# Reading an antibody interface, one change at a time

## The starting design and how it sits

Let's begin with the target, a DUF2384 domain-containing protein from the Alteromonas/Salinimonas group; the chain shown may be just one domain of it. The binder is an antibody Fv, a heavy-chain and a light-chain variable domain. Residues are numbered sequentially along each chain, not by an antibody scheme.

Target sequence: MQAVTELASSNAASKSLHVAVNILTKWKATTEQMATILGVSTASINRAKRKGTVSLSRDQLDRVSYILNMHAALRTVFDNPENVYGFVRKRNHNPFFNGATPFDLMVQGSMATLYEVFKRVDGLRGAQW

Starting design: VH: EVQLQQSGAELVKAGASVKLSCPASGLKEYIYFIHWVKQRPEQGLEWIGRIITQFGNTKFDPKFQGKATITADTSSNTAYLQLSSLTSEDTAVYYCARYDKYKLLYWGQGTTLTVSS VL: DIQMTQSSSSFSVSLGDRVTITCKATEDISNLLAWYQQKPGSAPRLLISGASTLQTGVPSRFSGSGSGKDYTLSITSLQTEDVATYYCQQSDSSPLTFGGGTKLEIK

Co-folded model of the target and the binder:
């Protein structure tokens, strides 16, 4: 995602958040978990579900971008819904995850951890761990 | 050290099916990618498809849709290539290879399949 | 699908020559290109990945370069053991496609 400037459109931010919320819903996140992952309030999550207008900080847009790009990467690798939407919920015994699910790491709320999960998912098509 | 020890040569009649095996040893990771490559006599390399082990998910070159099936047995770390409705065009050497970081790093020795009439 | 074209199917070369093998993709592949060497009766061997990264154990006379759609494999000071067929392969998108191969033959 291009770095968000002071001139970033709130319409684009609102659409992106709505899409990220839809993805997280399919990953079986609760509203509270979505708020934690994206660094936003539960009110902002509920507004996004109704396609309402939101204003997002640069860091929040980065978190949204990681969710969108993770989903895109999963769709590139897997051709069935069970794996596209289930990958983050399955225990992963490869290095870094060490038996945790990607979702377990994401709900910790740390930007650094979310980015590291994103990197592994984004590199999946190349078998890059 | 990763090693791929492919099954031995096969002589099979046209119209039949065959299942080639690719046992792997030395793997450090539980989720890994095995690719299959075809090479007809005196011809180039053709990518058939791949499997992500543990998930069983596959992708194929469209030319092999309906011809090839790729499976894996995670308990034995073995990938399989099944070819159906064999014709003389299926006579080839078939390689399996471990895909790692955007490259086919470790290759099996190849299995020669000869399809007879 | 991305097609990979190696412009020459064979080269006649002399020992000690500098040899350049080219590979062209129909789309930008972002340097996700590998080079393989294959000798008769043997499996292919990885030489270069990421367009320019030399695989461990490959002699330094091999090098790779290029970007976008256009890539090259160079061999400086050709040796007898370099007589083989060379294939490029893109790994940017499925299906992962190979070039048609370039065979080196000694004059």

Nothing here has been measured at the bench: the structures are computed, and each effect is called from how a structure prediction model scores the interface.

In the starting model, the heavy chain does most of the work. In CDR-H2, Phe55 rests against target Phe78, Phe87 and Lys90, Ile52 also meets Phe78, and Asn57 hydrogen-bonds to target Asp79 and Asn80. Arg50 and Lys59 reach the backbone of target Val77 and Thr76. CDR-H1 covers target His93 to Pro95, while CDR-H3 runs along target Arg125 to Gln128. The light chain adds Asp92, in a salt bridge with target Arg125.

Each step below is compared with the parent sequence, meaning the best design so far.

## Step 1: heavy-chain E29K

This change in CDR-H1 is predicted to destabilize the complex severely, so the parent sequence stays. Glu29 lies against target Asn94 and Pro95. With Lys29, the model settles on no reliable arrangement, so the contacts cannot tell us why a reversed charge costs so much here.

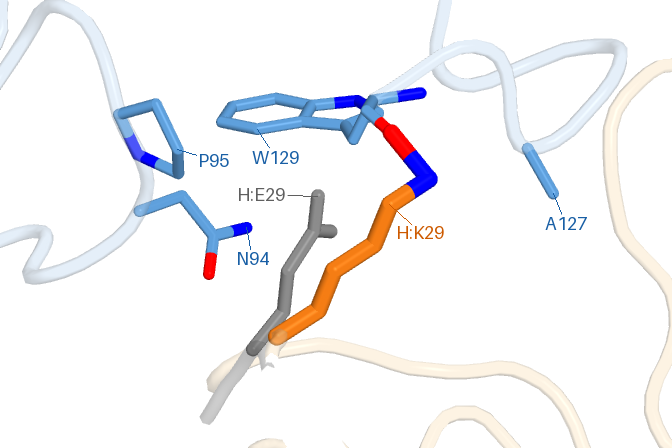
Close-up of heavy-chain E29K, old side chain gray and new one orange, with target Asn94, Pro95, Ala127 and Trp129 in blue. Only one of the repeated predictions is pictured each time, with dashes for its possible hydrogen bonds; the text follows the consensus of the predictions, so the two can differ.

## Step 2: heavy-chain Y30R

Next door, predicted affinity falls sharply, and the parent sequence is kept. Tyr30 touches target His93, and its backbone hydrogen-bonds to target Asn94. The placement of Arg30 is not dependable. One possible reason is charge: target Lys90 and Arg91 are close by in sequence, and another positive group may be unwelcome.

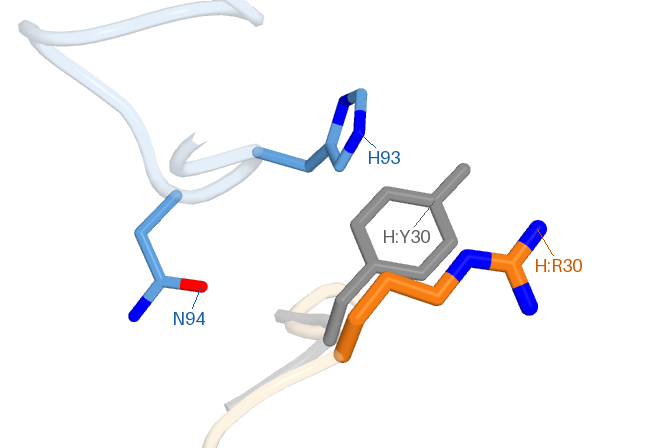
Close-up of heavy-chain Y30R, with target His93 and Asn94.

## Step 3: heavy-chain E29Q, I31M and Q54A, with light-chain D92R

Four changes arrive together, and the result is a much poorer predicted binder; the parent sequence is unchanged. Before them, Glu29 and Ile31 sit by target Asn94, Ile31 also touches target Trp129, and Gln54 has no lasting contact. Light-chain Asp92 pairs with target Arg125, so D92R sets positive against positive. That may well hurt, but the new pose is unreliable and nothing separates the four.

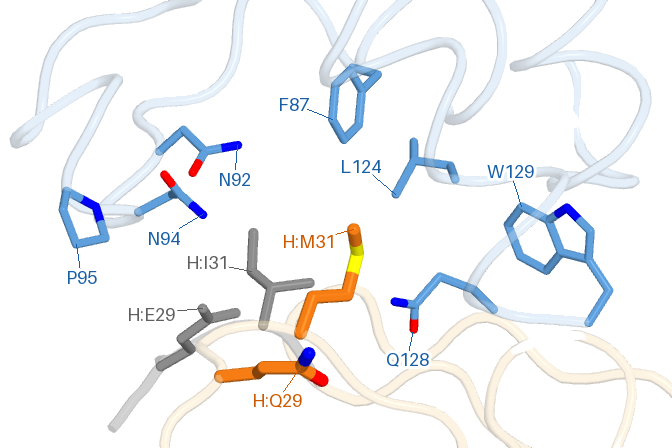
Close-up of heavy-chain I31M and E29Q, with target Phe87, Asn92, Asn94, Pro95, Leu124, Gln128 and Trp129.

## Step 4: heavy-chain E29K and N57D

Here E29K returns with a partner, and the modelled interaction gets stronger. The pair becomes the new parent sequence.

Lys29 now contacts target Trp129 and hydrogen-bonds to its backbone. Asp57 keeps Phe78, adds contact with Asp79, and hydrogen-bonds to the backbone of Asp79 and Asn80 and to Asn83, all on the target. The light-chain Asp92 salt bridge with target Arg125 disappears, yet the balance is favorable. Since E29K alone did badly on the starting design, N57D probably matters, perhaps because an acid suits these hydrogen bonds, though it is not tested alone.

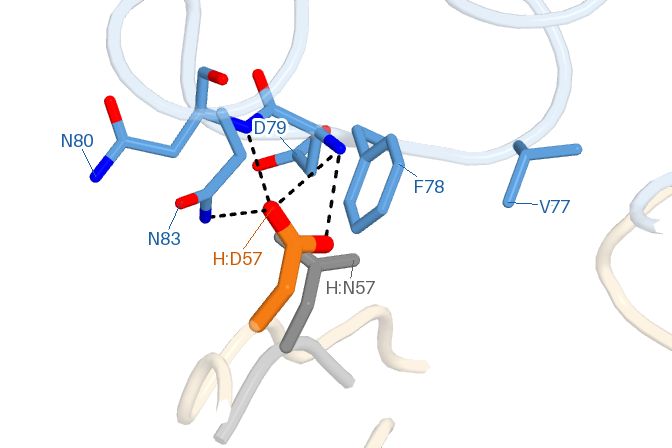
Close-up of heavy-chain N57D, with target Val77, Phe78, Asp79, Asn80 and Asn83.

## Step 5: heavy-chain K101R and Y102F

This CDR-H3 pair is predicted to impair binding, and the parent sequence holds. Yet the listed contacts are identical before and after. Residue 101 still pairs backbone to backbone with target Gly126 and Ala127 and touches Gln128; residue 102 still covers target Arg125, Gly126 and Gln128, with its own backbone bond to Gly126. The contacts simply don't account for the loss.

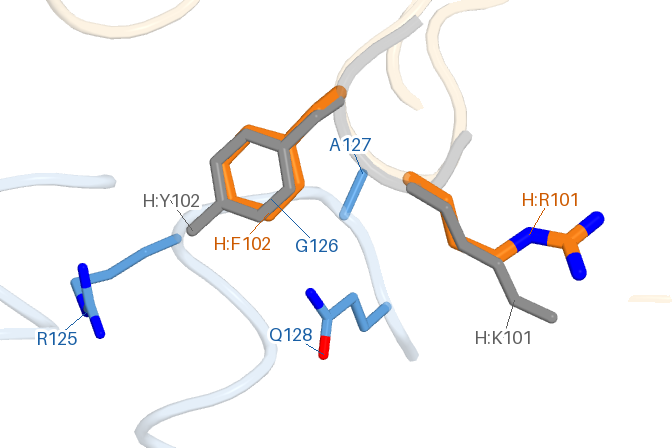
Close-up of heavy-chain Y102F and K101R, with target Arg125, Gly126, Ala127 and Gln128.

## Step 6: heavy-chain D100E

One extra carbon in the side chain, same charge: the variant is a better predicted binder and becomes the parent sequence. Both Asp100 and Glu100 make only glancing contact with target Gly126 and Ala127, so the model's contacts offer no explanation.

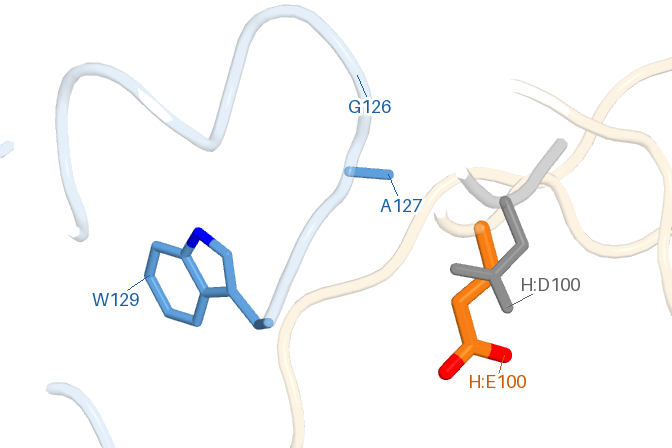
Close-up of heavy-chain D100E, with target Gly126, Ala127 and Trp129.

## Step 7: heavy-chain R50G and E100D

Predicted affinity falls, and the parent sequence remains. E100D undoes the previous step, so some loss is expected from that alone. R50G also removes a side chain that hydrogen-bonds to the backbone of target Val77, and Gly50 offers no steady contact in its place. That lost bond probably adds to the cost, but R50G is not tested by itself. Nearby, heavy-chain Asp57 loses its packing against target Asp79 and ends up as a like charge beside it.

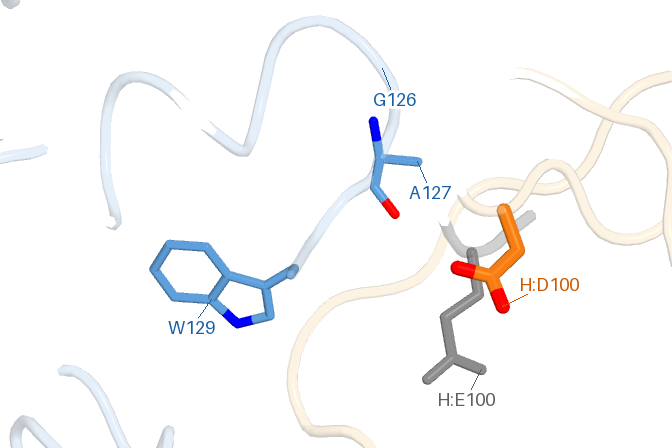
Close-up of heavy-chain E100D, with target Gly126, Ala127 and Trp129.

## Step 8: heavy-chain I31R

A single change in CDR-H1, and the complex is predicted to be strongly destabilized; the parent sequence stays. Ile31's backbone bond to target Asn94 is gone. Arg31 turns to target Asn92 instead, touching it and hydrogen-bonding to it. Meanwhile heavy-chain Tyr30 loses Asn94 and Phe33 loses Leu124. A long charged chain is probably a poor stand-in for a compact hydrophobic one here, and its new bond doesn't make up the difference.

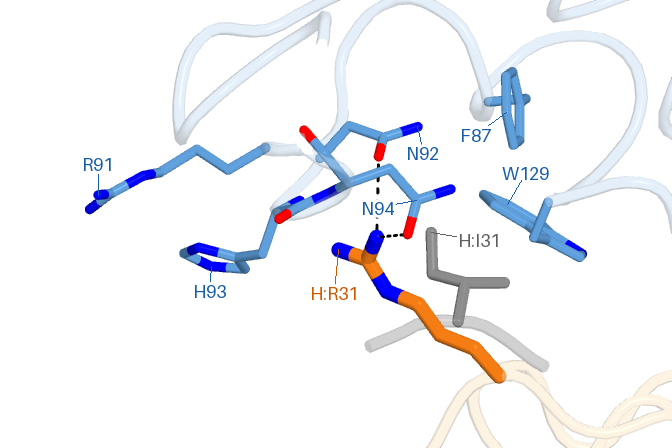
Close-up of heavy-chain I31R, with target Phe87, Arg91, Asn92, His93, Asn94 and Trp129.

## Step 9: heavy-chain R50K and Y102V

The modelled interaction gets much weaker, so the parent sequence is retained. Arg50 holds the backbone of target Val77, and Tyr102 covers target Arg125, Gly126 and Gln128. R50K preserves the charge, whereas Y102V gives up the aromatic ring, which may be the heavier loss. With no trustworthy pose and two changes at once, that stays a suspicion.

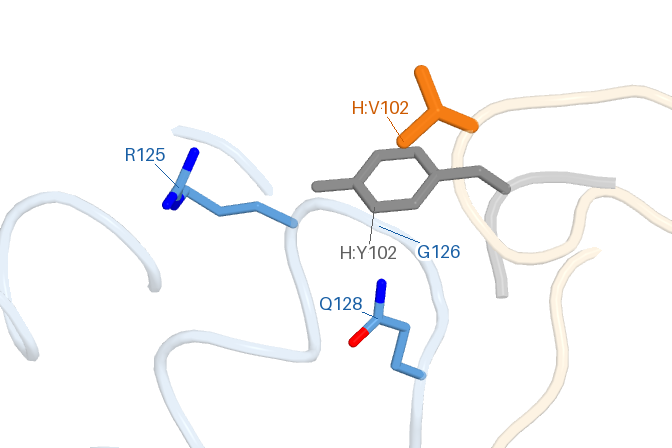
Close-up of heavy-chain Y102V, with target Arg125, Gly126 and Gln128.

## Step 10: heavy-chain I52S

This one is predicted to impair binding badly, and the parent sequence stands. Ile52 rests against target Phe78; Ser52 only grazes it. Heavy-chain Lys59 picks up Val77 and a salt bridge with Asp79 on the target, but these gains don't rescue the prediction. The likely reason is that a small polar side chain covers an aromatic ring poorly.

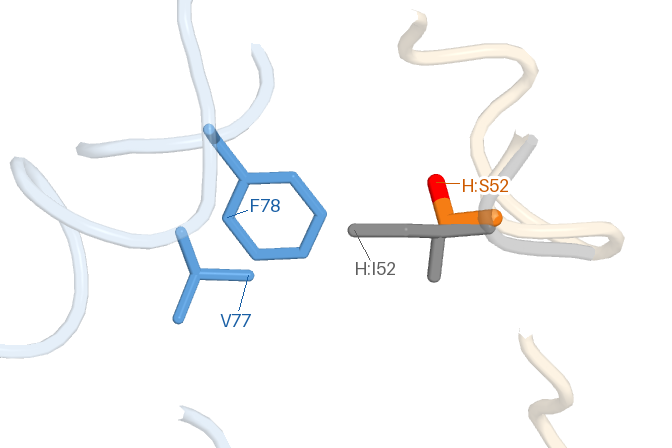
Close-up of heavy-chain I52S, with target Val77 and Phe78.

## Step 11: heavy-chain K29L and F33I

Together these make a far poorer predicted binder, leaving the parent sequence in place. Lys29 lies by target His93 in the current model, and Phe33 fills a hydrophobic spot formed by target Val77, Leu124 and Ala127. Ile33 stays hydrophobic but loses the ring, which may matter. The new pose is too uncertain to divide the blame.

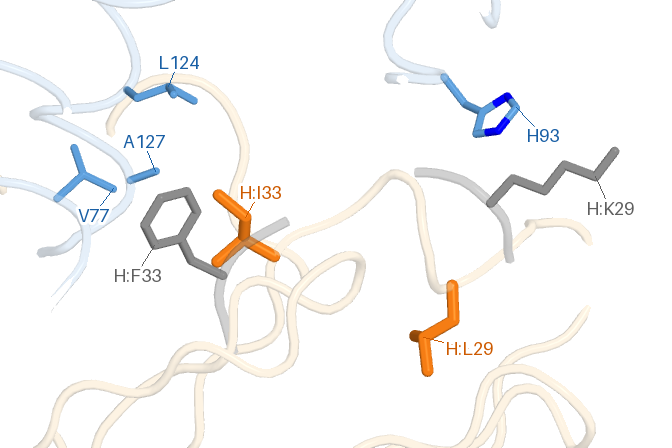
Close-up of heavy-chain F33I and K29L, with target Val77, His93, Leu124 and Ala127.

## Step 12: heavy-chain Y99V

Predicted affinity drops a long way, and the parent sequence is kept. Tyr99 lies across target Gly126 and Ala127, while Val99 scarcely reaches them. Heavy-chain Tyr30 also loses its contact with target Asn94. The simplest inference is size: valine is too small to cover this stretch.

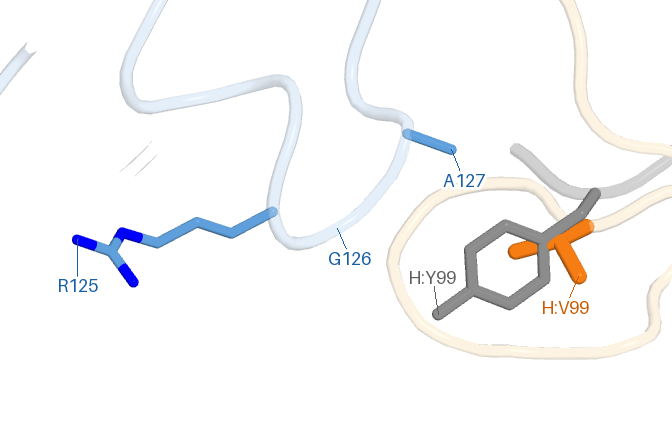
Close-up of heavy-chain Y99V, with target Arg125, Gly126 and Ala127.

## Step 13: heavy-chain F55L

Another ring goes, and the complex is predicted to be much less stable; the parent sequence survives. Leu55 still meets target Phe78, Phe87 and Lys90 but loses Asn83. Heavy-chain Lys59 gains a salt bridge with target Asp79, which is not enough. Leucine is hydrophobic too, so the smaller, non-aromatic shape is the probable problem.

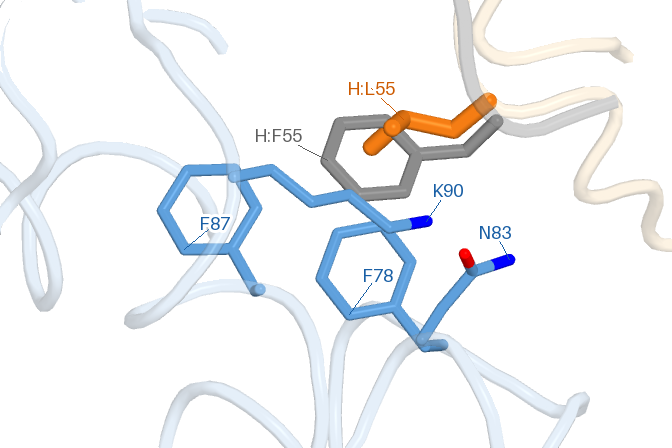
Close-up of heavy-chain F55L, with target Phe78, Asn83, Phe87 and Lys90.

## Step 14: heavy-chain Y30G, I52V, D57E and E100D

This foursome is predicted to improve binding, and it becomes the parent sequence. Gly30 gives up most of Tyr30's contact with target His93, Asn94 and Pro95. Val52 still covers target Phe78. Glu57 keeps the hydrogen bonds to target Asp79, Asn80 and Asn83, despite a like charge near Asp79. Asp100 touches the target as lightly as Glu100 did.

Around them, heavy-chain Ile31 gains target Phe87 and Trp129, and the backbone of Phe55 bonds to target Asn83. Those gains may help, but no single change can claim the credit.

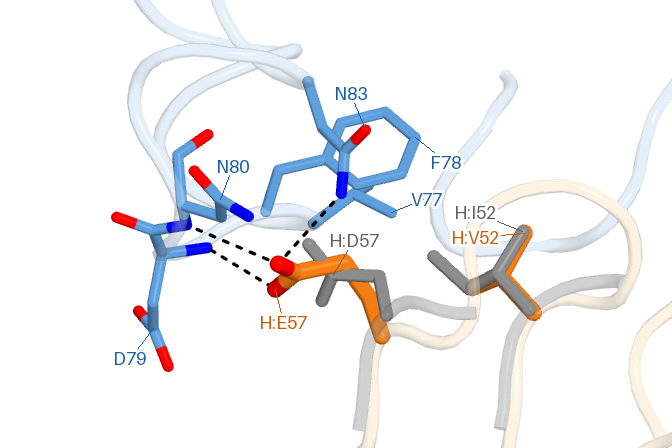
Close-up of heavy-chain D57E and I52V, with target Val77, Phe78, Asp79, Asn80 and Asn83.

## Step 15: heavy-chain F33Y, E57Y, K59E and D100Q

The modelled interaction weakens drastically, and the parent sequence is not replaced. Glu57 carries a network of hydrogen bonds, and Lys59 bonds to the backbone of target Thr76 and contacts Val77. K59E reverses a charge close to target Asp79, a plausible source of repulsion. Still, the variant has no dependable pose, and the four changes can't be separated.

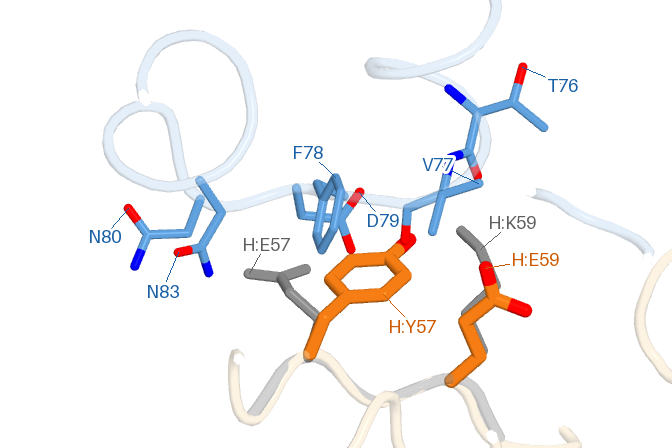
Close-up of heavy-chain E57Y and K59E, the variant laid onto the earlier design's pose, with target Thr76, Val77, Phe78, Asp79, Asn80 and Asn83.

## The design that comes out on top

The overall best is the design from step 14, a far better predicted binder than the start. It differs from it by heavy-chain E29K, Y30G, I52V and N57E; position 100 is back to Asp.

Final design: VH: EVQLQQSGAELVKAGASVKLSCPASGLKKGIYFIHWVKQRPEQGLEWIGRIVTQFGETKFDPKFQGKATITADTSSNTAYLQLSSLTSEDTAVYYCARYDKYKLLYWGQGTTLTVSS VL: DIQMTQSSSSFSVSLGDRVTITCKATEDISNLLAWYQQKPGSAPRLLISGASTLQTGVPSRFSGSGSGKDYTLSITSLQTEDVATYYCQQSDSSPLTFGGGTKLEIK

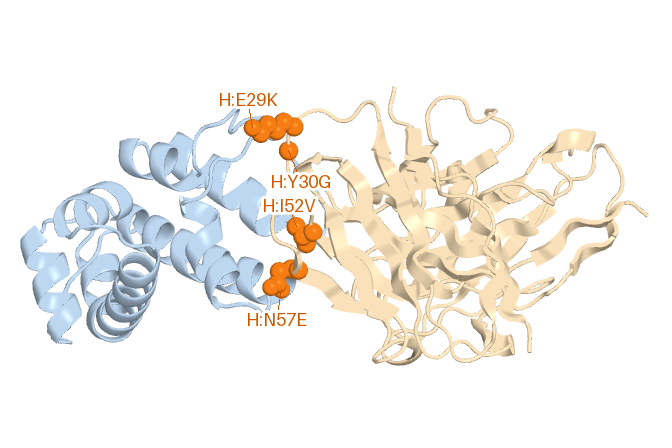
The whole final complex, target pale blue and binder pale orange, with the side chains that differ from the start as orange spheres.

## What this target wants from a binder

The predictions favor a hydrophobic core from the heavy chain. Position 55 wants Phe against target Phe78 and Phe87; even Leu costs a great deal. Position 52 wants a branched hydrophobic residue: Ile and Val both appear in good designs, while Ser does not. Position 31 favors Ile over Arg, and position 99 favors Tyr over Val. Phe33 and Tyr102 look worth keeping, though their replacements were only tried alongside other changes.

Around that core, the predictions favor an acid at position 57, Asp or Glu, to hydrogen-bond with target Asp79, Asn80 and Asn83. Arg50 and Lys59 appear useful for holding the target's backbone, and light-chain Asp92 suits target Arg125, but none of these three was tested alone.

Some positions depend on their surroundings. Lys29 fails alone yet sits in the best design alongside an acid at 57. Position 30 tolerates Gly in a good combination but not Arg by itself. At position 100, Glu beats Asp in one setting, while Asp belongs to the final design.

What to avoid, then, is trimming the rings at 55 and 99, putting a polar residue at 52, or placing Arg at 30 or 31. And a new hydrogen bond or salt bridge is no guarantee: in steps 8, 10 and 13, one appears while the predicted binding gets much worse.